Researcher: The surface this binder covers is a patch of strands and neighbouring loops on a putative group I salivary lipocalin from Rhipicephalus.

The target sequence is: MQNHMLYSTMRKHVFVATFLLFVAGKTSTMRSCFPLRHRRVYPIKQFVNCTEPVWTYRTSRLTRMRCQYDQMRAIDPLTIFFNRTMLIRGQRHSMQLRGDFDLLHADTMDVRTLGMQALSRETLIYLAPNLSCGVLKIGPVGRDTACYYDLRVKNSSIERIIDGKCWSHFYSVARQETHVYTAVCQHEVRPRK

The starting minibinder, 63 residues long, is: MNKYEGYSDEEQTELILKEMKELYPGIELLKDVEKEAKEYIKKNVKKYSTEEIIEDLKILYQP

Co-folded model of the target and the binder:
Amino acid sequence: MQNHMLYSTMRKHVFVATFLLFVAGKTSTMRSCFPLRHRRVYPIKQFVNCTEPVWTYRTSRLTRMRCQYDQMRAIDPLTIFFNRTMLIRGQRHSMQLRGDFDLLHADTMDVRTLGMQALSRETLIYLAPNLSCGVLKIGPVGRDTACYYDLRVKNSSIERIIDGKCWSHFYSVARQETHVYTAVCQHEVRPRK
Amino acid sequence: MNKYEGYSDEEQTELILKEMKELYPGIELLKDVEKEAKEYIKKNVKKYSTEEIIEDLKILYQP
């Protein structure tokens, strides 16, 4: 009788404590982007080191932003400097940004403003063999941010059939899709080719 | 614009920036970004609502 009641009381205490630790730990972890298992590493530098505009063709983010593209300004072994341009409410906005390549994760760069304001962590999860498109996981900086995914396509390939594996990798991770690029973007934001 | 109508444009800019920081405390703006955000607010404060401007700032600075 006493052993049964003591055991029952200890089981309830342990269960409540374990649940509280699990919930607290899970809540903190659930606010971060989780890495995917068994990843081939695609060097993000190979994708972003180009002179042509790189369009965000599709994103899994719910956004009204349109016509986003990146244009490299300079690159060195650890850093890329680029302009990110987009339309918001029909207005063109351009930001000068830097990508800091992660020495331990060749697929990853940290995106910051030139004043070092952290914005996001970008991880290349697929790169087409001809380098024409890639799928990126975007982790915004912040406590209550969820990851989303971009399908990015180089300007020279944007009006052609996009690599089928870029599509399949994007749809395998994207729960929804927003059409960021349409053909009118070429006129609305006028990237240099 | 209904929320801070009656304040000067500069006062509305400061109030909108304060509200954005309260809504999105994960967006801690460094000095250069805060300057850019204020310029965006001033440009749009007569055209769009406070909520619309804050949504735009979130797009730009918490992408």

How do they meet?

Modeller: Every structure and binding effect here is a computational prediction, not a measurement. Residues are the binder's unless I call them the target's. On helix 3, Glu52, Glu55 and Asp56 form salt bridges with target Arg89, while Ile59 and Leu60 rest against target Ile88. The loop before helix 2 hydrogen-bonds through its backbone to target Gln117.

Researcher: Does the variant with Glu28 to Leu, Asp56 to Gln and Leu60 to Trp lose affinity?

Modeller: Yes, predicted affinity falls sharply, and no reliable pose emerges. Glu28 bonded to target Gln117 through its backbone, which leucine could also do. But Gln56 lacks the charge that paired with target Arg89, and tryptophan may be too large for Leu60's place against target Met86 and Ile88.

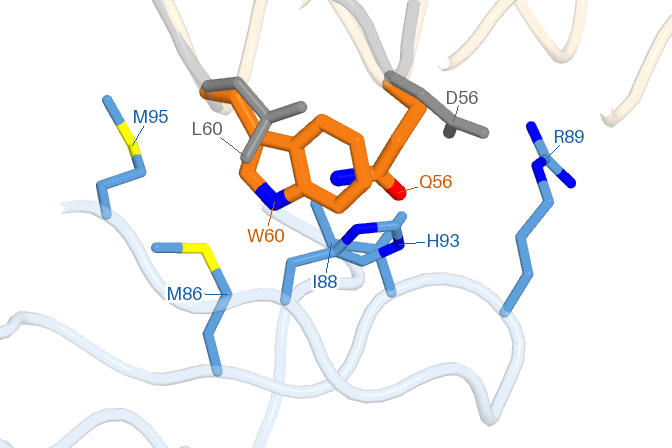
Leu60 to Trp and Asp56 to Gln overlaid on the parent's pose, with old side chains gray, new ones orange, and target Met86, Ile88 and Arg89 blue. Throughout, dashed lines are the polar contacts of just the one model drawn; the discussion ignores those that don't recur across predictions.

Researcher: Is Tyr48 to Ser, Glu52 to Asp, Glu55 to Asp and Tyr61 to Phe an upgrade over the parent, our best design so far?

Modeller: No, it's a large predicted downgrade, with no dependable pose. Loop residue Tyr48 lay against target Arg89, and Tyr61 against target Met95. The aspartates keep their charge but may be too short to reach target Arg64 and Arg89.

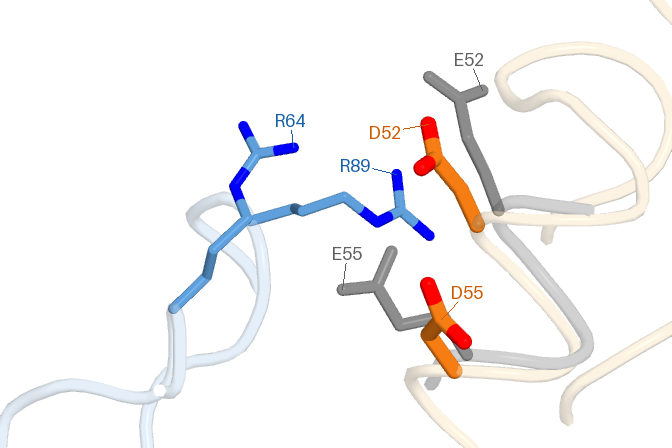
Glu52 to Asp and Glu55 to Asp, with target Arg64 and Arg89.

Researcher: What happens to binding with Asn44 to Ile, Lys47 to Arg, Ile59 to His and Leu60 to Pro?

Modeller: It is expected to deteriorate greatly, and the binder's placement becomes uncertain. On helix 2, Asn44 hydrogen-bonded to target Gln91, which Lys47 grazed. Histidine brings polarity to a hydrophobic contact with target Met65 and Ile88, and proline may distort helix 3.

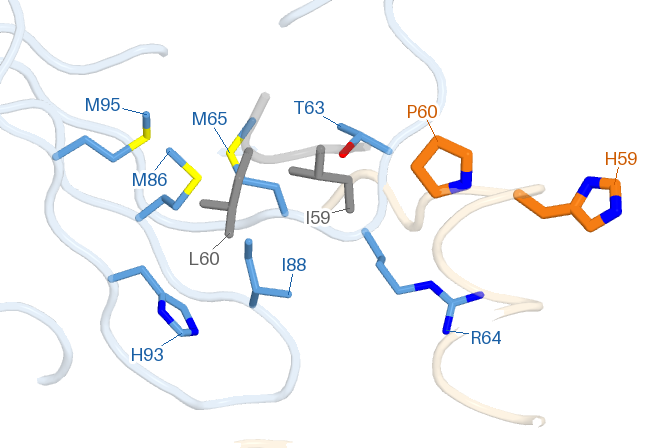
Leu60 to Pro and Ile59 to His overlaid on the parent's pose, with target Met65, Met86 and Ile88.

Researcher: What's the verdict on Lys43 to Tyr?

Modeller: Unfavorable: weaker predicted binding. Either side chain on helix 2 only brushes target Gln91, so local contacts don't explain it. The pose shifts, though, parting Glu28 from target Gln117, Gln62 from target Thr145 and Pro63 from target Leu119.

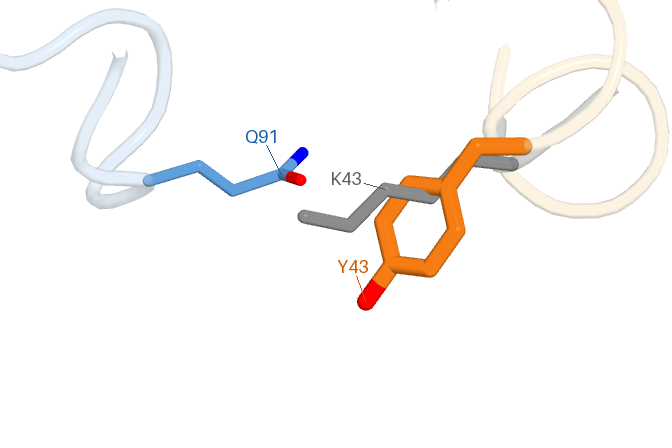
Lys43 to Tyr, with target Gln91.

Researcher: Does Val33 to Phe cost affinity?

Modeller: Yes, the computed loss is large. Val33, on helix 2, sat against target Thr113 and Gln117. The bigger ring may not fit in this parent, but there is no trustworthy pose to confirm that.

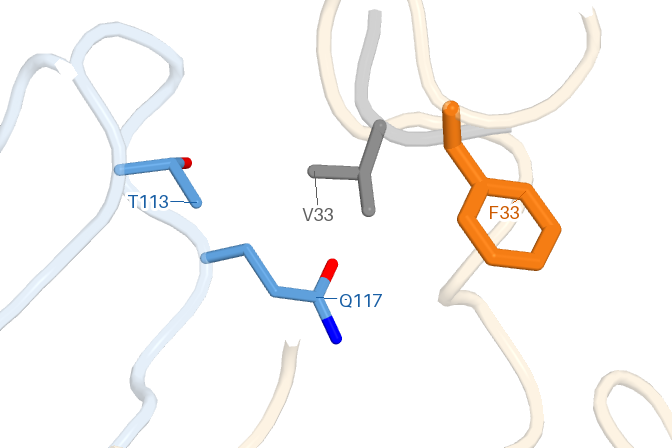
Val33 to Phe, with target Thr113 and Gln117.

Researcher: Is Leu29 to Phe, Asp32 to Glu and Glu55 to Asp an upgrade?

Modeller: No, it's a predicted downgrade. Positions 29 and 32 stay at the fringe of the interface. Asp55 loses Glu55's salt bridges to target Arg64 and Arg89, plausibly because it is one carbon shorter.

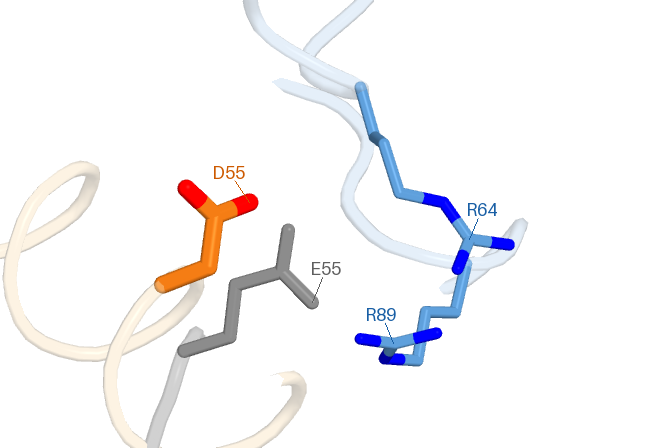
Glu55 to Asp, with target Arg64 and Arg89.

Researcher: What happens with Ile27 to Lys, Leu29 to Phe, Leu30 to Asn and Gln62 to Gly?

Modeller: Predicted binding improves, and this becomes the parent. In the loop, Lys27 hydrogen-bonds to the backbone of target Ala118, where isoleucine had no lasting contact. Asn30 keeps leucine's contacts with target Gln117 and adds a bond to the backbone of target Gly115. Phe29 stays peripheral, and Gly62 gives up packing against target Thr145. Polar side chains seem to suit this stretch of target backbone.

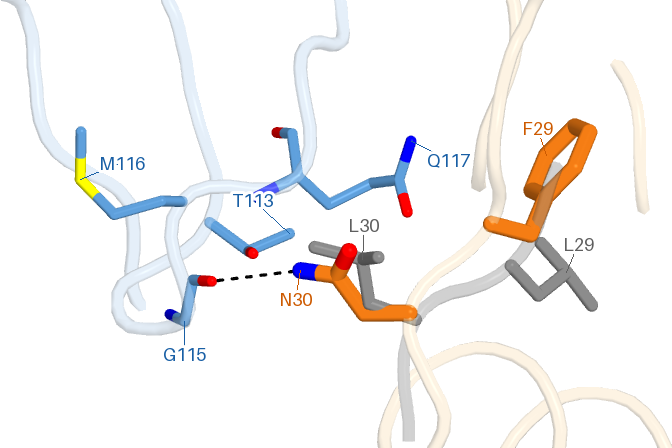
Leu30 to Asn and Leu29 to Phe, with target Gly115 and Gln117.

Researcher: What's the verdict on changing Asn30 back to Leu?

Modeller: Unfavorable: modelled binding weakens. Leu30 loses the hydrogen bonds to target Gly115 and Gln117. This trial isolates the substitution, suggesting that Asn30's amide contributes to the preceding gain.

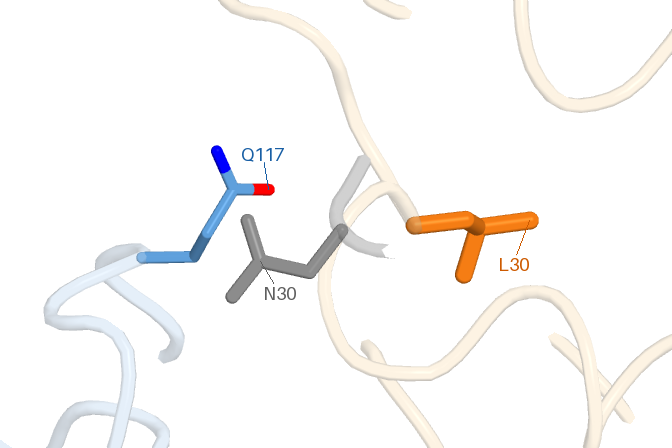
Asn30 to Leu, with the parent overlaid on the new pose beside target Gln117.

Researcher: Is affinity lost with Asn30 to Gly, Val33 to Ser, Asp56 to Ile and Leu60 to Val?

Modeller: Yes, heavily in the prediction, which finds no convincing pose. Asn30 and Val33 lay against target Gln117, Asp56 paired with target Arg64 and Arg89, and Leu60 met target Ile88, His93 and Met95. Hydrogen bonding, charge pairing and packing probably all suffer.

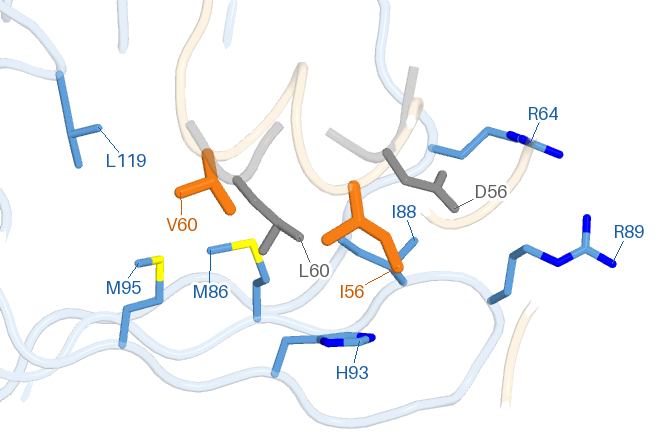
Leu60 to Val and Asp56 to Ile, with target Arg64, Ile88, Arg89 and Met95.

Researcher: Is Tyr24 to Thr, Asn30 to Asp, Tyr48 to Ile and Ile59 to Leu an upgrade?

Modeller: No, it's a steep computed downgrade. Loop residue Thr24 loses tyrosine's contact with target Thr145, Asp30 hydrogen-bonds to target Thr113 instead of target Gly115, and Glu28's bond to target Gln117 disappears. Ile48 and Leu59 keep their predecessors' partners, so the contacts only partly explain the drop.

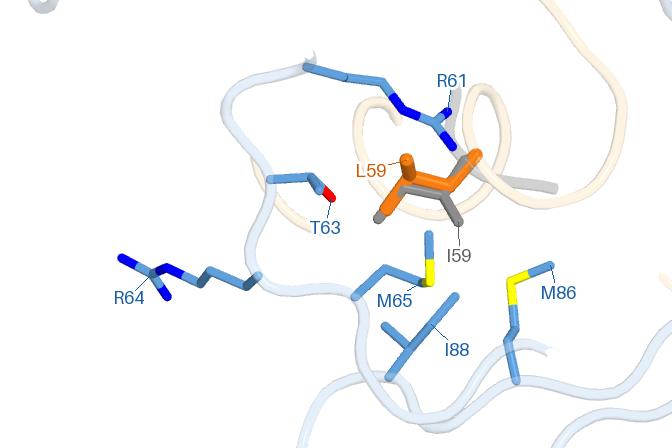
Ile59 to Leu, with target Met65 and Ile88.

Researcher: What happens when the binder carries Asp32 to His?

Modeller: Binding is predicted to deteriorate. Asp32, on helix 2, only skimmed target Gly115, and histidine finds no stable partner. The pose moves and Asn30 stops packing against target Gln117, so the effect may be indirect.

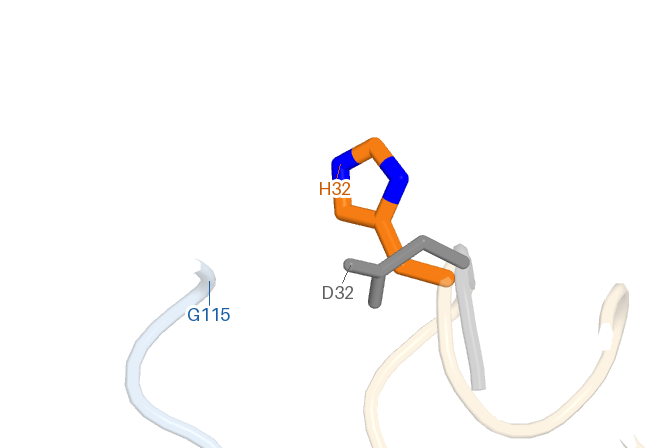
Asp32 to His, with target Gly115.

Researcher: What's the verdict on Glu22 to Asp, Leu23 to Ile, Pro25 to Ser and Tyr48 to Gly?

Modeller: Unfavorable: weaker binding is expected. The first three, in helix 1 and the following loop, have little or no target contact either way. Gly48 removes the ring that lay against target Arg89, and Glu52 loses its bonds to that arginine, which may account for the decline.

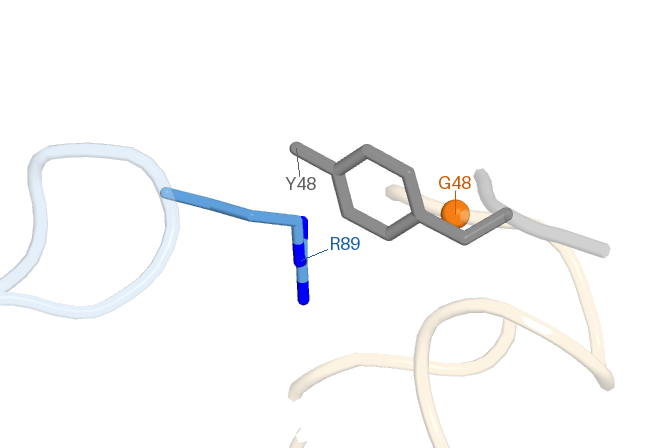
Tyr48 to Gly, with target Arg89.

Researcher: Does Val33 to Phe lose affinity on the current parent?

Modeller: No, it gains predicted affinity and is carried forward. Like valine, the ring rests on target Gln117, while Asp32, Leu60 and Tyr61 gain packing against target Gly115, Met86 and Leu119 respectively. The same substitution fared badly in the starting design, so the remodelled loop nearby may help accommodate it.

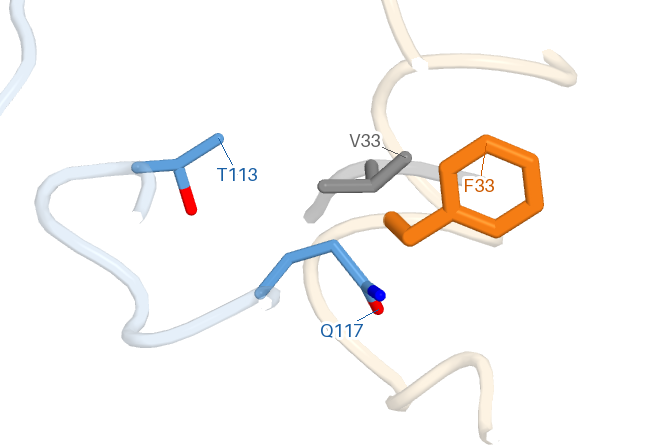
Val33 to Phe, with target Thr113 and Gln117.

Researcher: Is Glu28 to Lys an upgrade over that parent?

Modeller: No, it's predicted to be a sideways move, and the parent stays. Position 28 bonds to target Gln117 through its backbone, which probably explains why reversing the charge matters little.

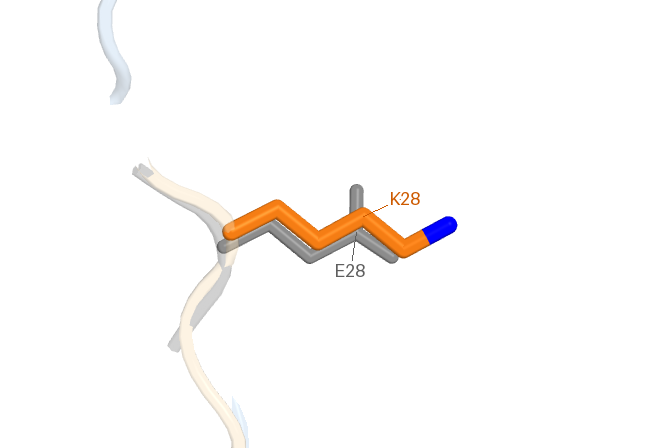
Glu28 to Lys, with no target residue near enough to draw.

Researcher: What happens with Lys27 to Ile, Asn30 to Gln and Asp56 to Pro?

Modeller: Modelled binding deteriorates sharply. Position 27 makes only glancing contacts before and after. The longer Gln30 holds target Gln117 but misses the bond to target Gly115. Pro56 trades salt bridges with target Arg64 and Arg89 for packing against target Ile88 and His93, and may strain helix 3.

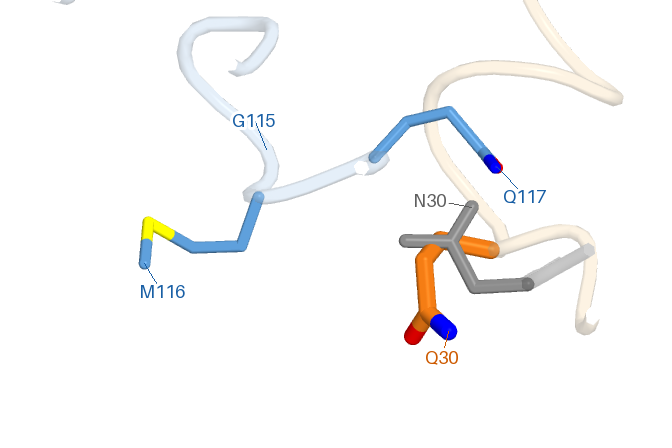
Asn30 to Gln, with target Gly115, Met116 and Gln117.

Researcher: What's the verdict on Phe29 to Ile, Asp32 to Asn, Tyr48 to Phe and Pro63 to Ser?

Modeller: Unfavorable: far weaker predicted binding, without a credible pose. Phe29 was marginal, Asp32 met target Gly115, and Tyr48 met target Arg89. Terminal Pro63 nestled against target Pro140 and Tyr148, where a small polar serine may fit poorly, but no single substitution can be blamed.

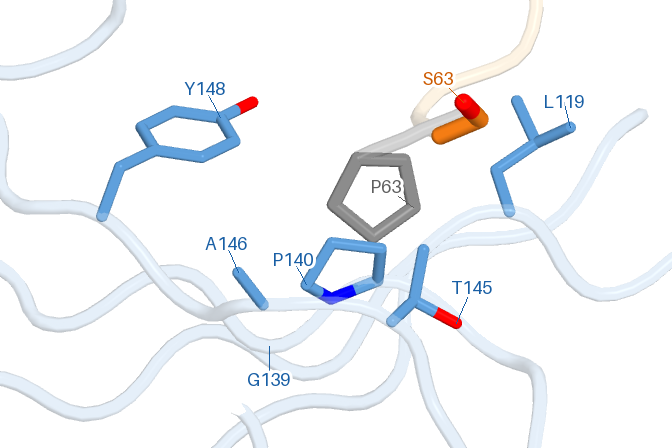
Pro63 to Ser, with target Pro140 and Tyr148.

Researcher: Does the variant with Glu28 to Lys, Asp32 to Glu and Pro63 to Trp lose affinity?

Modeller: No, computed affinity rises, and all three are kept. Lys28 preserves the backbone bond to target Gln117, while Glu32 loosens against target Gly115. Trp63 leaves proline's partners to lie against target Leu119 and hydrogen-bond to its backbone, as an indole's broad face and NH allow. Tyr24 and Gly26 also engage target Asp144, and Lys27 bonds to target Val141. Tryptophan is a plausible contributor, though no trial isolates it.

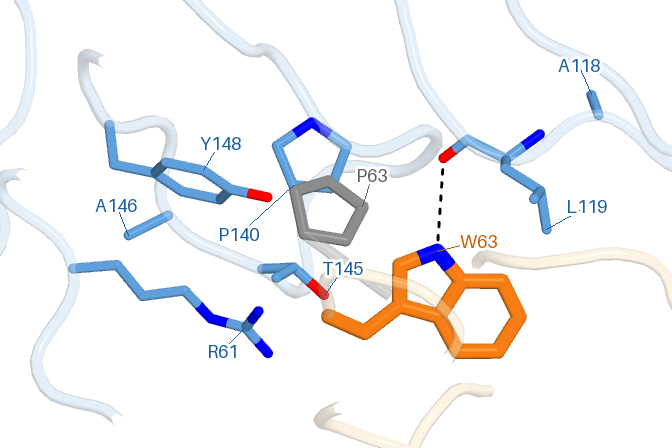
Pro63 to Trp, with target Leu119, Pro140 and Tyr148.

Researcher: Which design is best overall?

Modeller: That last one, with far better predicted binding than the start and a confidently modelled interface. It carries Lys27, Lys28, Phe29, Asn30, Glu32, Phe33, Gly62 and Trp63.

Its sequence is: MNKYEGYSDEEQTELILKEMKELYPGKKFNKEFEKEAKEYIKKNVKKYSTEEIIEDLKILYGW

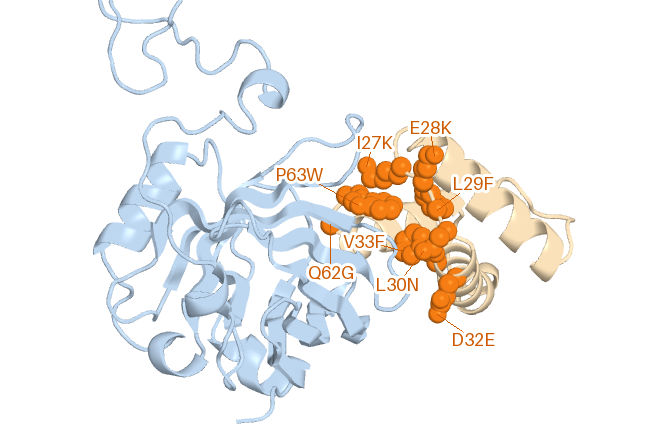
The final complex, with the target pale blue, the binder pale orange and side chains that differ from the start as orange spheres.

Researcher: What does this target want from a binder?

Modeller: The predictions favor a loop that hydrogen-bonds to the target, with Asn30 at target Gly115 and Gln117, and Lys27 at target Val141 and Asp144. Position 28 accepts either charge. On helix 3, they favor acidic Asp56 facing target Arg64 and Arg89, with hydrophobic Ile59 and Leu60 covering target Met65, Met86, Ile88 and Met95. Aromatics complete the interface: Tyr40 on target His93, Tyr48 on target Arg89, Tyr61 on target Met95, Trp63 on target Leu119 and, in the remodelled binder, Phe33 on target Gln117.

They disfavor Leu30, His32 and Tyr43, each tried alone. Every variant replacing Tyr48, Asp56, Ile59 or Leu60, shortening Glu55 or putting proline in helix 3 also loses predicted affinity, although those substitutions always come with others.